# Antibody variants against pyrophosphatase

The target is pyrophosphatase: MDDDAPLTLDDLTERVEAISALYARKFAVERDPDWFMLKLAEEVGELTQAFLVATGRTRPRGDAPSGAAPDGATGRDGAASPLADEVADVLAHLLLLARSLGVDVAAAVRRKWLVWEAELSGRSPR

The starting antibody Fv, numbered sequentially along each chain: VH: QITLKESGPTLVKPTQTLTLTCTVSGFSIKNKVFHWIRQPPGKALEWLGVILYDGGTNYNAAFMSRLTITKDNSKNQVVLTMNNMDPVDTATYYCARERDPFSGGLYWGQGTLVTVSS VL: DIQMTQSPSSLSASVGDRVTITCKASQDIDKYLAWYQQKPGKAPKLLIYDATSRETGVPDRFSGSGYGTDFTFTISSLQPEDIATYFCQQAYPAPFTFGQGTKLEIK

The predicted pose of the binder on its target:
Amino acid sequence: MDDDAPLTLDDLTERVEAISALYARKFAVERDPDWFMLKLAEEVGELTQAFLVATGRTRPRGDAPSGAAPDGATGRDGAASPLADEVADVLAHLLLLARSLGVDVAAAVRRKWLVWEAELSGRSPR
Amino acid sequence: QITLKESGPTLVKPTQTLTLTCTVSGFSIKNKVFHWIRQPPGKALEWLGVILYDGGTNYNAAFMSRLTITKDNSKNQVVLTMNNMDPVDTATYYCARERDPFSGGLYWGQGTLVTVSS
Amino acid sequence: DIQMTQSPSSLSASVGDRVTITCKASQDIDKYLAWYQQKPGKAPKLLIYDATSRETGVPDRFSGSGYGTDFTFTISSLQPEDIATYFCQQAYPAPFTFGQGTKLEIK
Repeated sequence: MDDDAPLTLDDLTERVEAISALYARKFAVERDPDWFMLKLAEEVGELTQAFLVATGRTRPRGDAPSGAAPDGATGRDGAASPLADEVADVLAHLLLLARSLGVDVAAAVRRKWLVWEAELSGRSPR
Repeated sequence: QITLKESGPTLVKPTQTLTLTCTVSGFSIKNKVFHWIRQPPGKALEWLGVILYDGGTNYNAAFMSRLTITKDNSKNQVVLTMNNMDPVDTATYYCARERDPFSGGLYWGQGTLVTVSS
Repeated sequence: DIQMTQSPSSLSASVGDRVTITCKASQDIDKYLAWYQQKPGKAPKLLIYDATSRETGVPDRFSGSGYGTDFTFTISSLQPEDIATYFCQQAYPAPFTFGQGTKLEIK
């Protein structure tokens, strides 16, 4: 199961869902539609705070007592930084929300964003 | 070294509100799950409630009307508030941390005895 | 709520003896059972988590087994420092519940 194959969005979504579901059953958390939306909003707030700390615009919150160097000083991309952790939390909760609403994230991104790829191939500098 | 230390009053009068603080050393309480559990003298342990890594709570139904558990991430503390104390609430109160929220097992603080008496 | 029924309630054994304590859950709790040691006046100490996994620093003589509803805790060769009360805890789901304890004494 743990192989070198790249994770797809579907794979990541189902793996995160399995973990979230186990947690919710263990602690008797009711994951209704409002829960998914409010959790995403909360994680975006946490990401915002981590971003302000990482760029020197506010002091760290007490829940992150760290003299740690910026992200690149402690390891590989996304591996050992408070900012990377908050990015992961936001993505996970976005995928959970999308799943709960029956939204196919890849298809939605294709319809909304990737339709403009044709502009890149036909575009000339001026 | 993991260290959990409960602090607060050792004597409380009936009807008063109890506030206990669990001060955590050696790591951040962010993304950790904490419980409050009590043991009345000579009796079995009673689970009071849990506060999750995101601040969500779940309380034992027997206590939920008068129990609040919060986190103060800036002070690295988990706080228990229990209203309307009664002599039957005399117990040793423990905070405990989940070893792993996706499995089982708790690491316990030393506990603090709270006596409820006139 | 899941009731944990622990037996025996007390046990007296000699140094070197094998000691066995059981917990039965009123409903299936998968592997989510922990065993604790509590000495008089002290906080509980985690010995076994997830029914069978020994916590770091816990001597090899302590072990756990079981799955579902029936769980067993074993001390393979009792030592004098093992005098304590032992209890189980179900950890799936809330509200979390505890066995009433087994008081272990040396003969």

All structures and binding effects here are computed predictions, with no experimental measurements behind them.

## Variant 1

Is predicted binding increased, decreased or unchanged by light Pro93→Leu?

Increased, and this variant becomes the template for further edits. In CDR-L3, proline rests against target Lys26, whereas leucine only grazes target Arg25 and Lys26. Neighbouring light Tyr92 now hydrogen-bonds to Arg25 through its backbone, giving up its earlier bond and its packing against target Leu22 and Lys26. Removing the rigid proline may let the loop settle better.

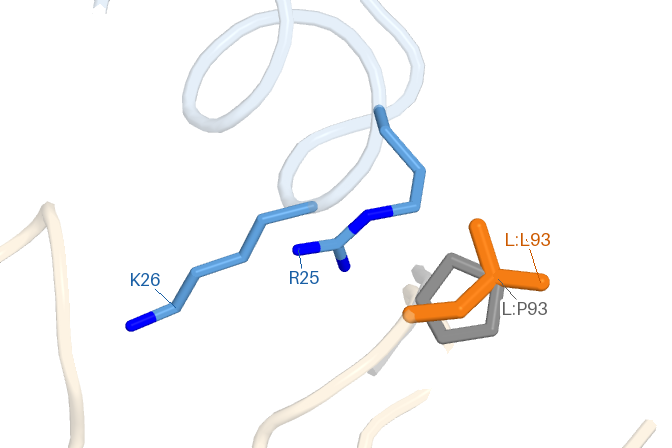
Light Pro93→Leu beside target Arg25 and Lys26, with the old side chain gray, the new one orange and target residues blue. Each close-up shows one of several predicted models, with close polar atoms joined by dashes; only those that persist from model to model count as bonds in the text.

## Variant 2

Heavy Phe102→Leu with light Ala94→Val would impair recognition of the target: true?

Not true; modelled recognition improves, and both edits join the template. Heavy Leu102 in CDR-H3 covers target Ile19 and Tyr23 as phenylalanine did. Light Val94 keeps the backbone hydrogen bond to target Lys26 and meets target Phe27, which light Phe96 releases. Both new side chains plausibly suit these nonpolar surfaces, but their contributions cannot be separated.

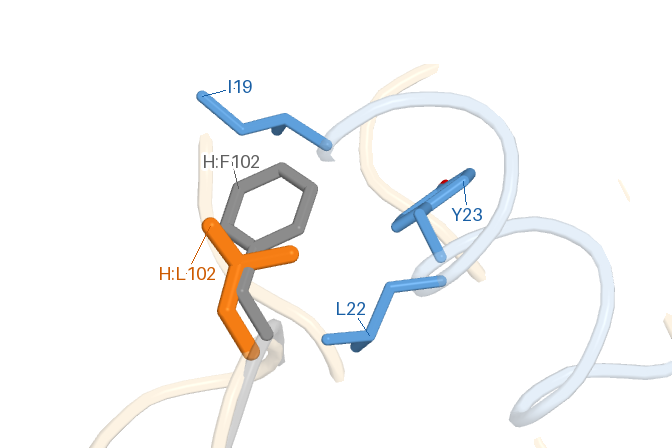
Heavy Phe102→Leu beside target Ile19, Leu22 and Tyr23.

## Variant 3

What is the expected outcome of light Tyr92→Phe, Leu93→Asn and Val94→Ile?

Probably unchanged binding, so the template stays. Light Phe92 holds target Arg25 as tyrosine did, suggesting that the hydroxyl is dispensable. Light Asn93 leans on target Lys26 and light Ile94 extends to target Ala28, with no net benefit.

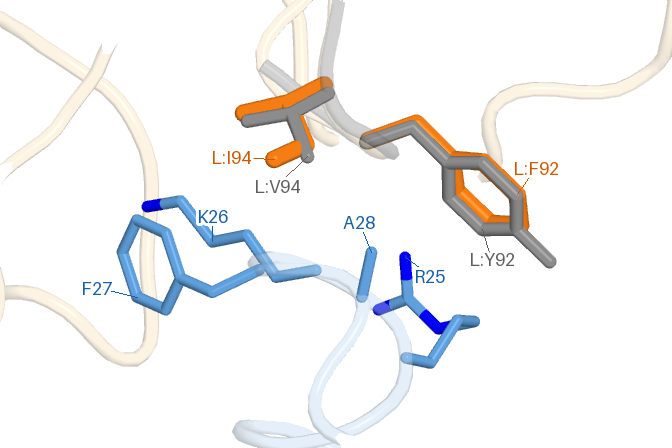
Light Val94→Ile and Tyr92→Phe beside target Arg25 through Ala28.

## Variant 4

Would heavy Gly26→Tyr, heavy Ser28→Tyr and light Tyr32→Leu make a stronger or weaker binder?

Weaker, by prediction, and the edits are dropped. The new CDR-H1 tyrosines reach target Ala64 through Gly67 from positions that had no steady contact. However, light residue 32 no longer brushes target Leu22, and heavy Ser103 loses its backbone hydrogen bond to target Lys26. That bond may matter more than the added peripheral contacts.

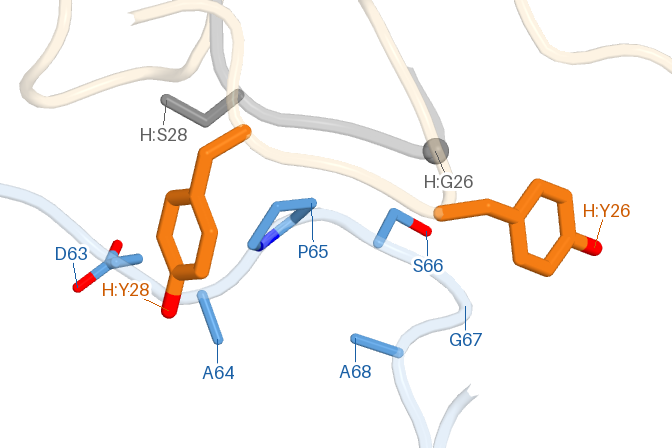
Heavy Ser28→Tyr and Gly26→Tyr beside target Asp63 through Ala68.

## Variant 5

Say heavy Tyr53→Asp and light Leu93→Pro are introduced: gain, loss or no real change?

No real change is predicted, and the template stands. Heavy Asp53 in CDR-H2 stays against target Tyr23 and adds a hydrogen bond to it. With proline back, light Tyr92 regains its earlier packing but loses its backbone bond to target Arg25. Since this reverses a favorable edit, the aspartate may be offsetting a cost.

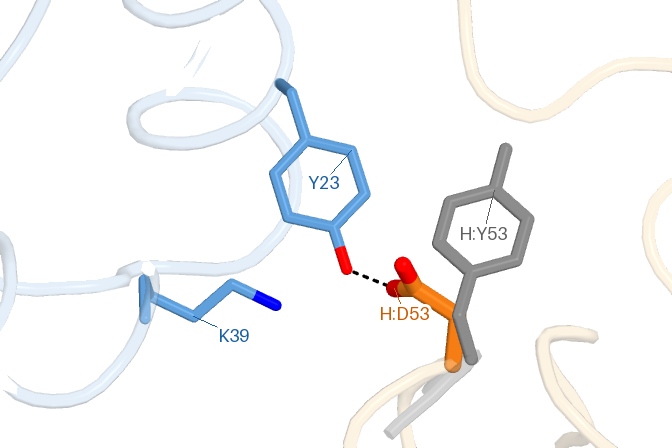
Heavy Tyr53→Asp beside target Tyr23 and Lys39.

## Variant 6

Is binding preserved, improved or reduced following heavy Asn31→Lys?

Preserved in the model, leaving the template as it is. The CDR-H1 asparagine has no steady partner, while lysine forms salt bridges with target Glu86 and Asp89. The cost of stripping water from these charges may cancel their attraction.

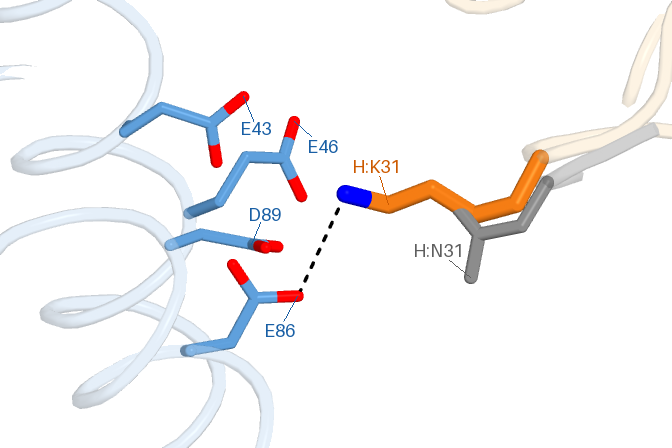
Heavy Asn31→Lys beside target Glu43, Glu46, Glu86 and Asp89.

## Variant 7

Do heavy Phe27→Leu, heavy Asn58→Met and light Val94→Asp leave binding increased, decreased or unchanged?

Predicted binding is greatly decreased, and none is kept. No reliable bound arrangement emerges, so only the old contacts offer clues. Heavy Phe27 has no steady target contact, but heavy Asn58 hydrogen-bonds to the backbone of target Phe27 and Ala28, a role methionine is ill suited to fill. Light Asp94 would also put a charge against the target's Phe27 ring.

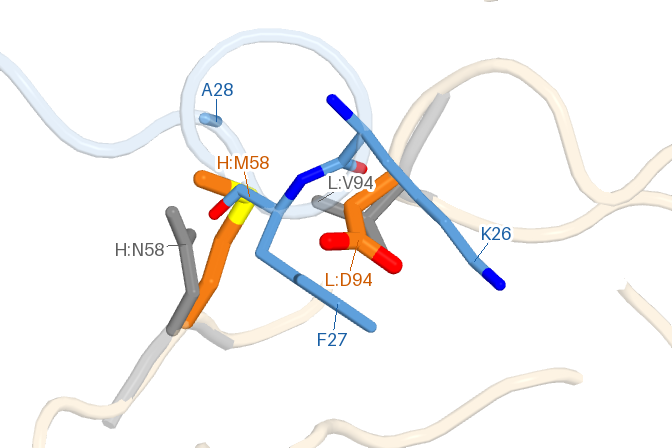
Light Val94→Asp and heavy Asn58→Met, laid onto the template's pose beside target Lys26, Phe27 and Ala28.

## Variant 8

Heavy Asn31→Lys, Tyr53→Asp and Gly104→Ser would impair recognition: true?

Not true; computed recognition improves, and all three enter the template. Heavy Lys31 pairs with target Glu86 and Asp89, while heavy Asp53 replaces packing against target Tyr23 with a hydrogen bond. Heavy Ser104 loses glycine's faint contact with target Lys26. The lysine alone made no clear difference, so the gain presumably needs another of these edits or their combination.

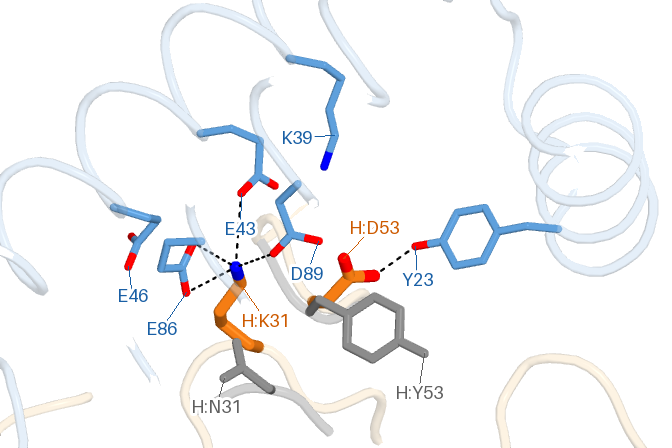
Heavy Asn31→Lys and Tyr53→Asp beside target Tyr23, Lys39, Glu86 and Asp89.

## Variant 9

What outcome is expected from heavy Pro101→Glu with light Val94→Tyr?

Probably much diminished binding, so the template is retained. The complex cannot be modelled with confidence. Both original residues lie against target Phe27 and hydrogen-bond to target Lys26 through their backbones. Glutamate may loosen CDR-H3 and bury a charge, while tyrosine may crowd the site.

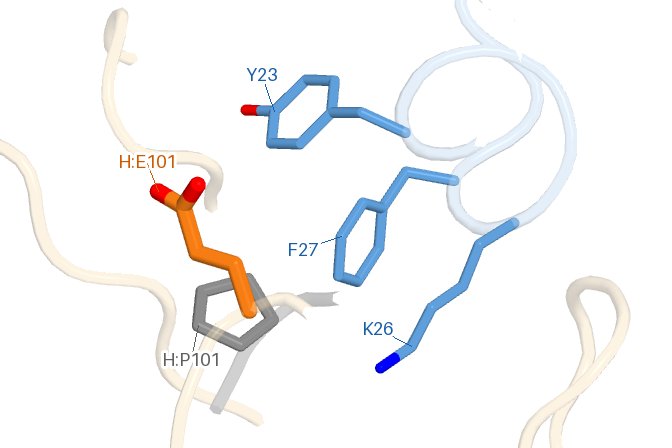
Heavy Pro101→Glu, laid onto the template's pose beside target Tyr23, Lys26 and Phe27.

## Variant 10

If heavy Ser103→Thr were made, would the binder be stronger or weaker?

Neither; predicted binding is comparable, and serine stays. The hydrogen bond to target Lys26 comes from the backbone, which probably explains why either side chain serves. Heavy Ser28 picks up contact with target Pro65, to no evident advantage.

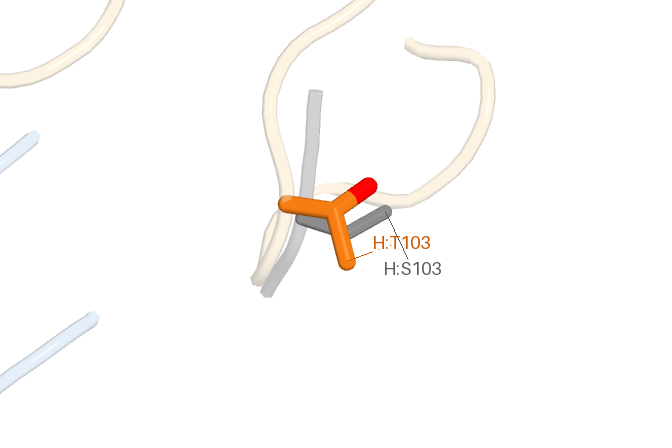
A close-up of heavy Ser103→Thr, with no target residue near enough to draw.

## Variant 11

Say the binder receives heavy His35→Ile and light Val94→Arg: gain, loss or no real change?

A predicted loss, and neither is carried forward. Heavy residue 35 loses its slight touch on target Phe27. Light Arg94 keeps valine's contacts, reaches target Ala28 and bonds to the backbone of target Phe27. Meanwhile, heavy Asn58 loses both bonds to that stretch of backbone, and heavy Leu52 leaves target Tyr23. Arginine may displace the asparagine, at a cost that gains elsewhere, including a salt bridge from heavy Asp53 to target Lys39, do not repay.

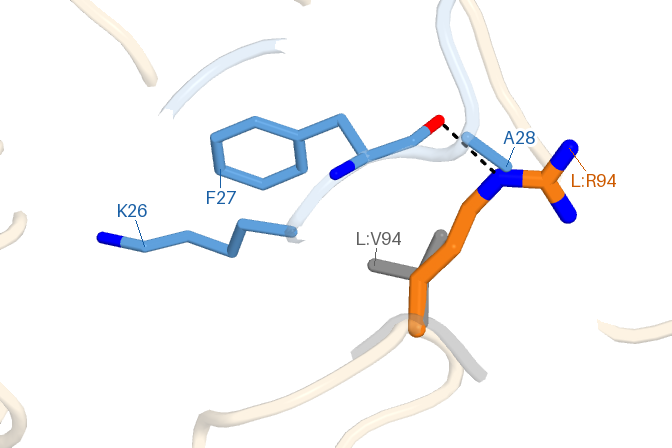
Light Val94→Arg beside target Lys26, Phe27 and Ala28.

## Variant 12

Following light Val94→Asp alone, is binding preserved, improved or reduced?

Sharply reduced in the prediction, so valine remains. The model finds no dependable placement for the antibody. Valine offers target Phe27 a nonpolar surface, whereas aspartate would probably bury an unpaired charge there. This edit could be enough to explain variant 7, though that does not clear the other edits made there.

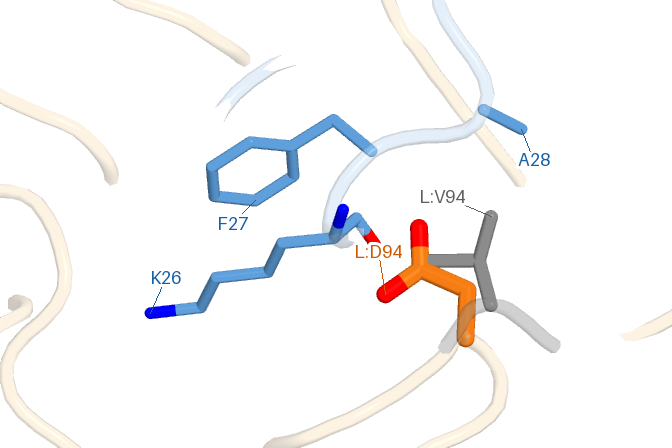
Light Val94→Asp beside target Lys26, Phe27 and Ala28.

## Variant 13

Is binding increased, decreased or unchanged with heavy Leu52→Trp, heavy Asp54→Arg and light Phe96→Gln?

Decreased, as computed, and the template holds. Tryptophan keeps leucine's contacts and adds target Val29. But arginine forfeits the salt bridge to target Lys39, and glutamine only skims target Lys26, where phenylalanine packed. Hydrogen bonds from heavy Asp53 to target Tyr23 and heavy Asn58 to target Ala28 also disappear. These losses seem to outweigh the extra packing.

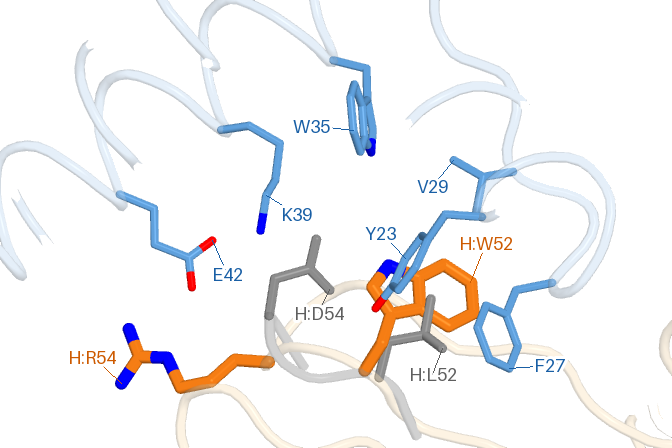
Heavy Leu52→Trp and Asp54→Arg beside target Tyr23, Phe27, Val29, Lys39 and Glu42.

## Variant 14

Heavy Leu52→Tyr, heavy Asn58→Leu and light Ala91→Gln would impair recognition: true?

True; predicted recognition is severely impaired, and the edits are discarded. Without a trustworthy complex, the cause is uncertain. Leucine cannot reproduce the side-chain hydrogen bonds of heavy Asn58. The larger heavy Tyr52 may crowd target Tyr23 and Phe27, and light Gln91 may crowd target Lys26, which alanine just reaches.

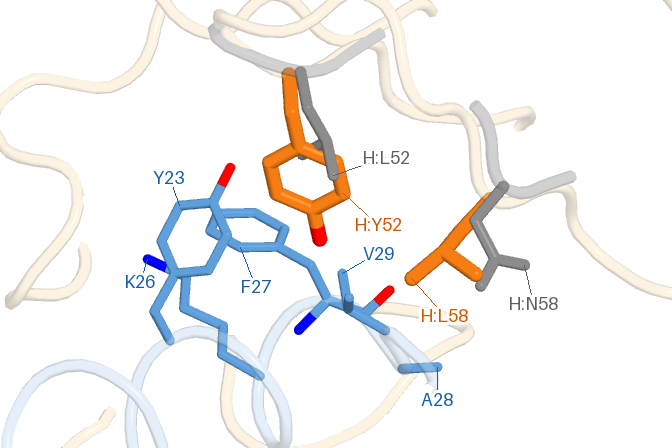
Heavy Leu52→Tyr and Asn58→Leu, laid onto the template's pose beside target Tyr23 and Lys26 through Val29.

## What the target wants

Variant 8 is the best overall: VH: QITLKESGPTLVKPTQTLTLTCTVSGFSIKKKVFHWIRQPPGKALEWLGVILDDGGTNYNAAFMSRLTITKDNSKNQVVLTMNNMDPVDTATYYCARERDPLSSGLYWGQGTLVTVSS VL: DIQMTQSPSSLSASVGDRVTITCKASQDIDKYLAWYQQKPGKAPKLLIYDATSRETGVPDRFSGSGYGTDFTFTISSLQPEDIATYFCQQAYLVPFTFGQGTKLEIK

It carries light Leu93 and Val94 with heavy Lys31, Asp53, Leu102 and Ser104. Its predicted binding is far better than the start's, and its modelled interface is moderately confident.

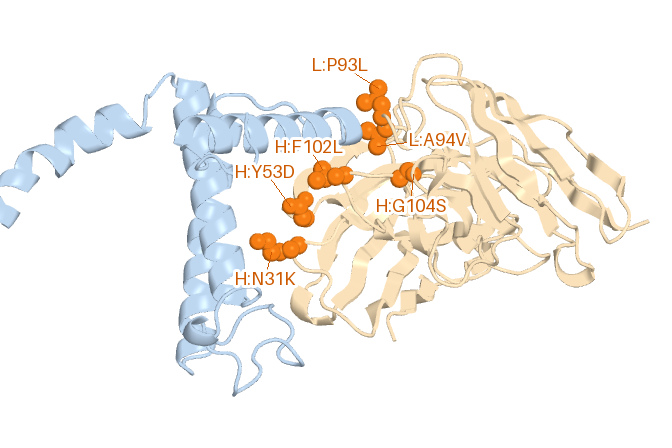
The final complex, with the target pale blue, the binder pale orange and side chains that differ from the start as orange spheres.

The predictions favor a binder centered on target Lys26 and Phe27. Compact nonpolar side chains at heavy 33, 50, 52 and 101 and light 94 surround the Phe27 ring. Lys26 takes a salt bridge from heavy Glu98, packing from light Phe96, and backbone bonds from heavy Pro101, heavy Ser103 and light Val94.

Around this core, they favor heavy Asn58 for the target's loop backbone, nonpolar heavy Leu102 against its helix, and leucine over proline at light 93. The best design also matches heavy Asp53 to target Tyr23, heavy Asp54 to target Lys39, and heavy Lys31 to target Glu86 and Asp89, though none is shown to help alone.

The clearest thing to avoid is aspartate at light 94. Combined edits also caution against tyrosine or arginine there, replacing heavy Asn58 or Pro101, enlarging heavy Leu52, and trading central hydrogen bonds for peripheral contacts.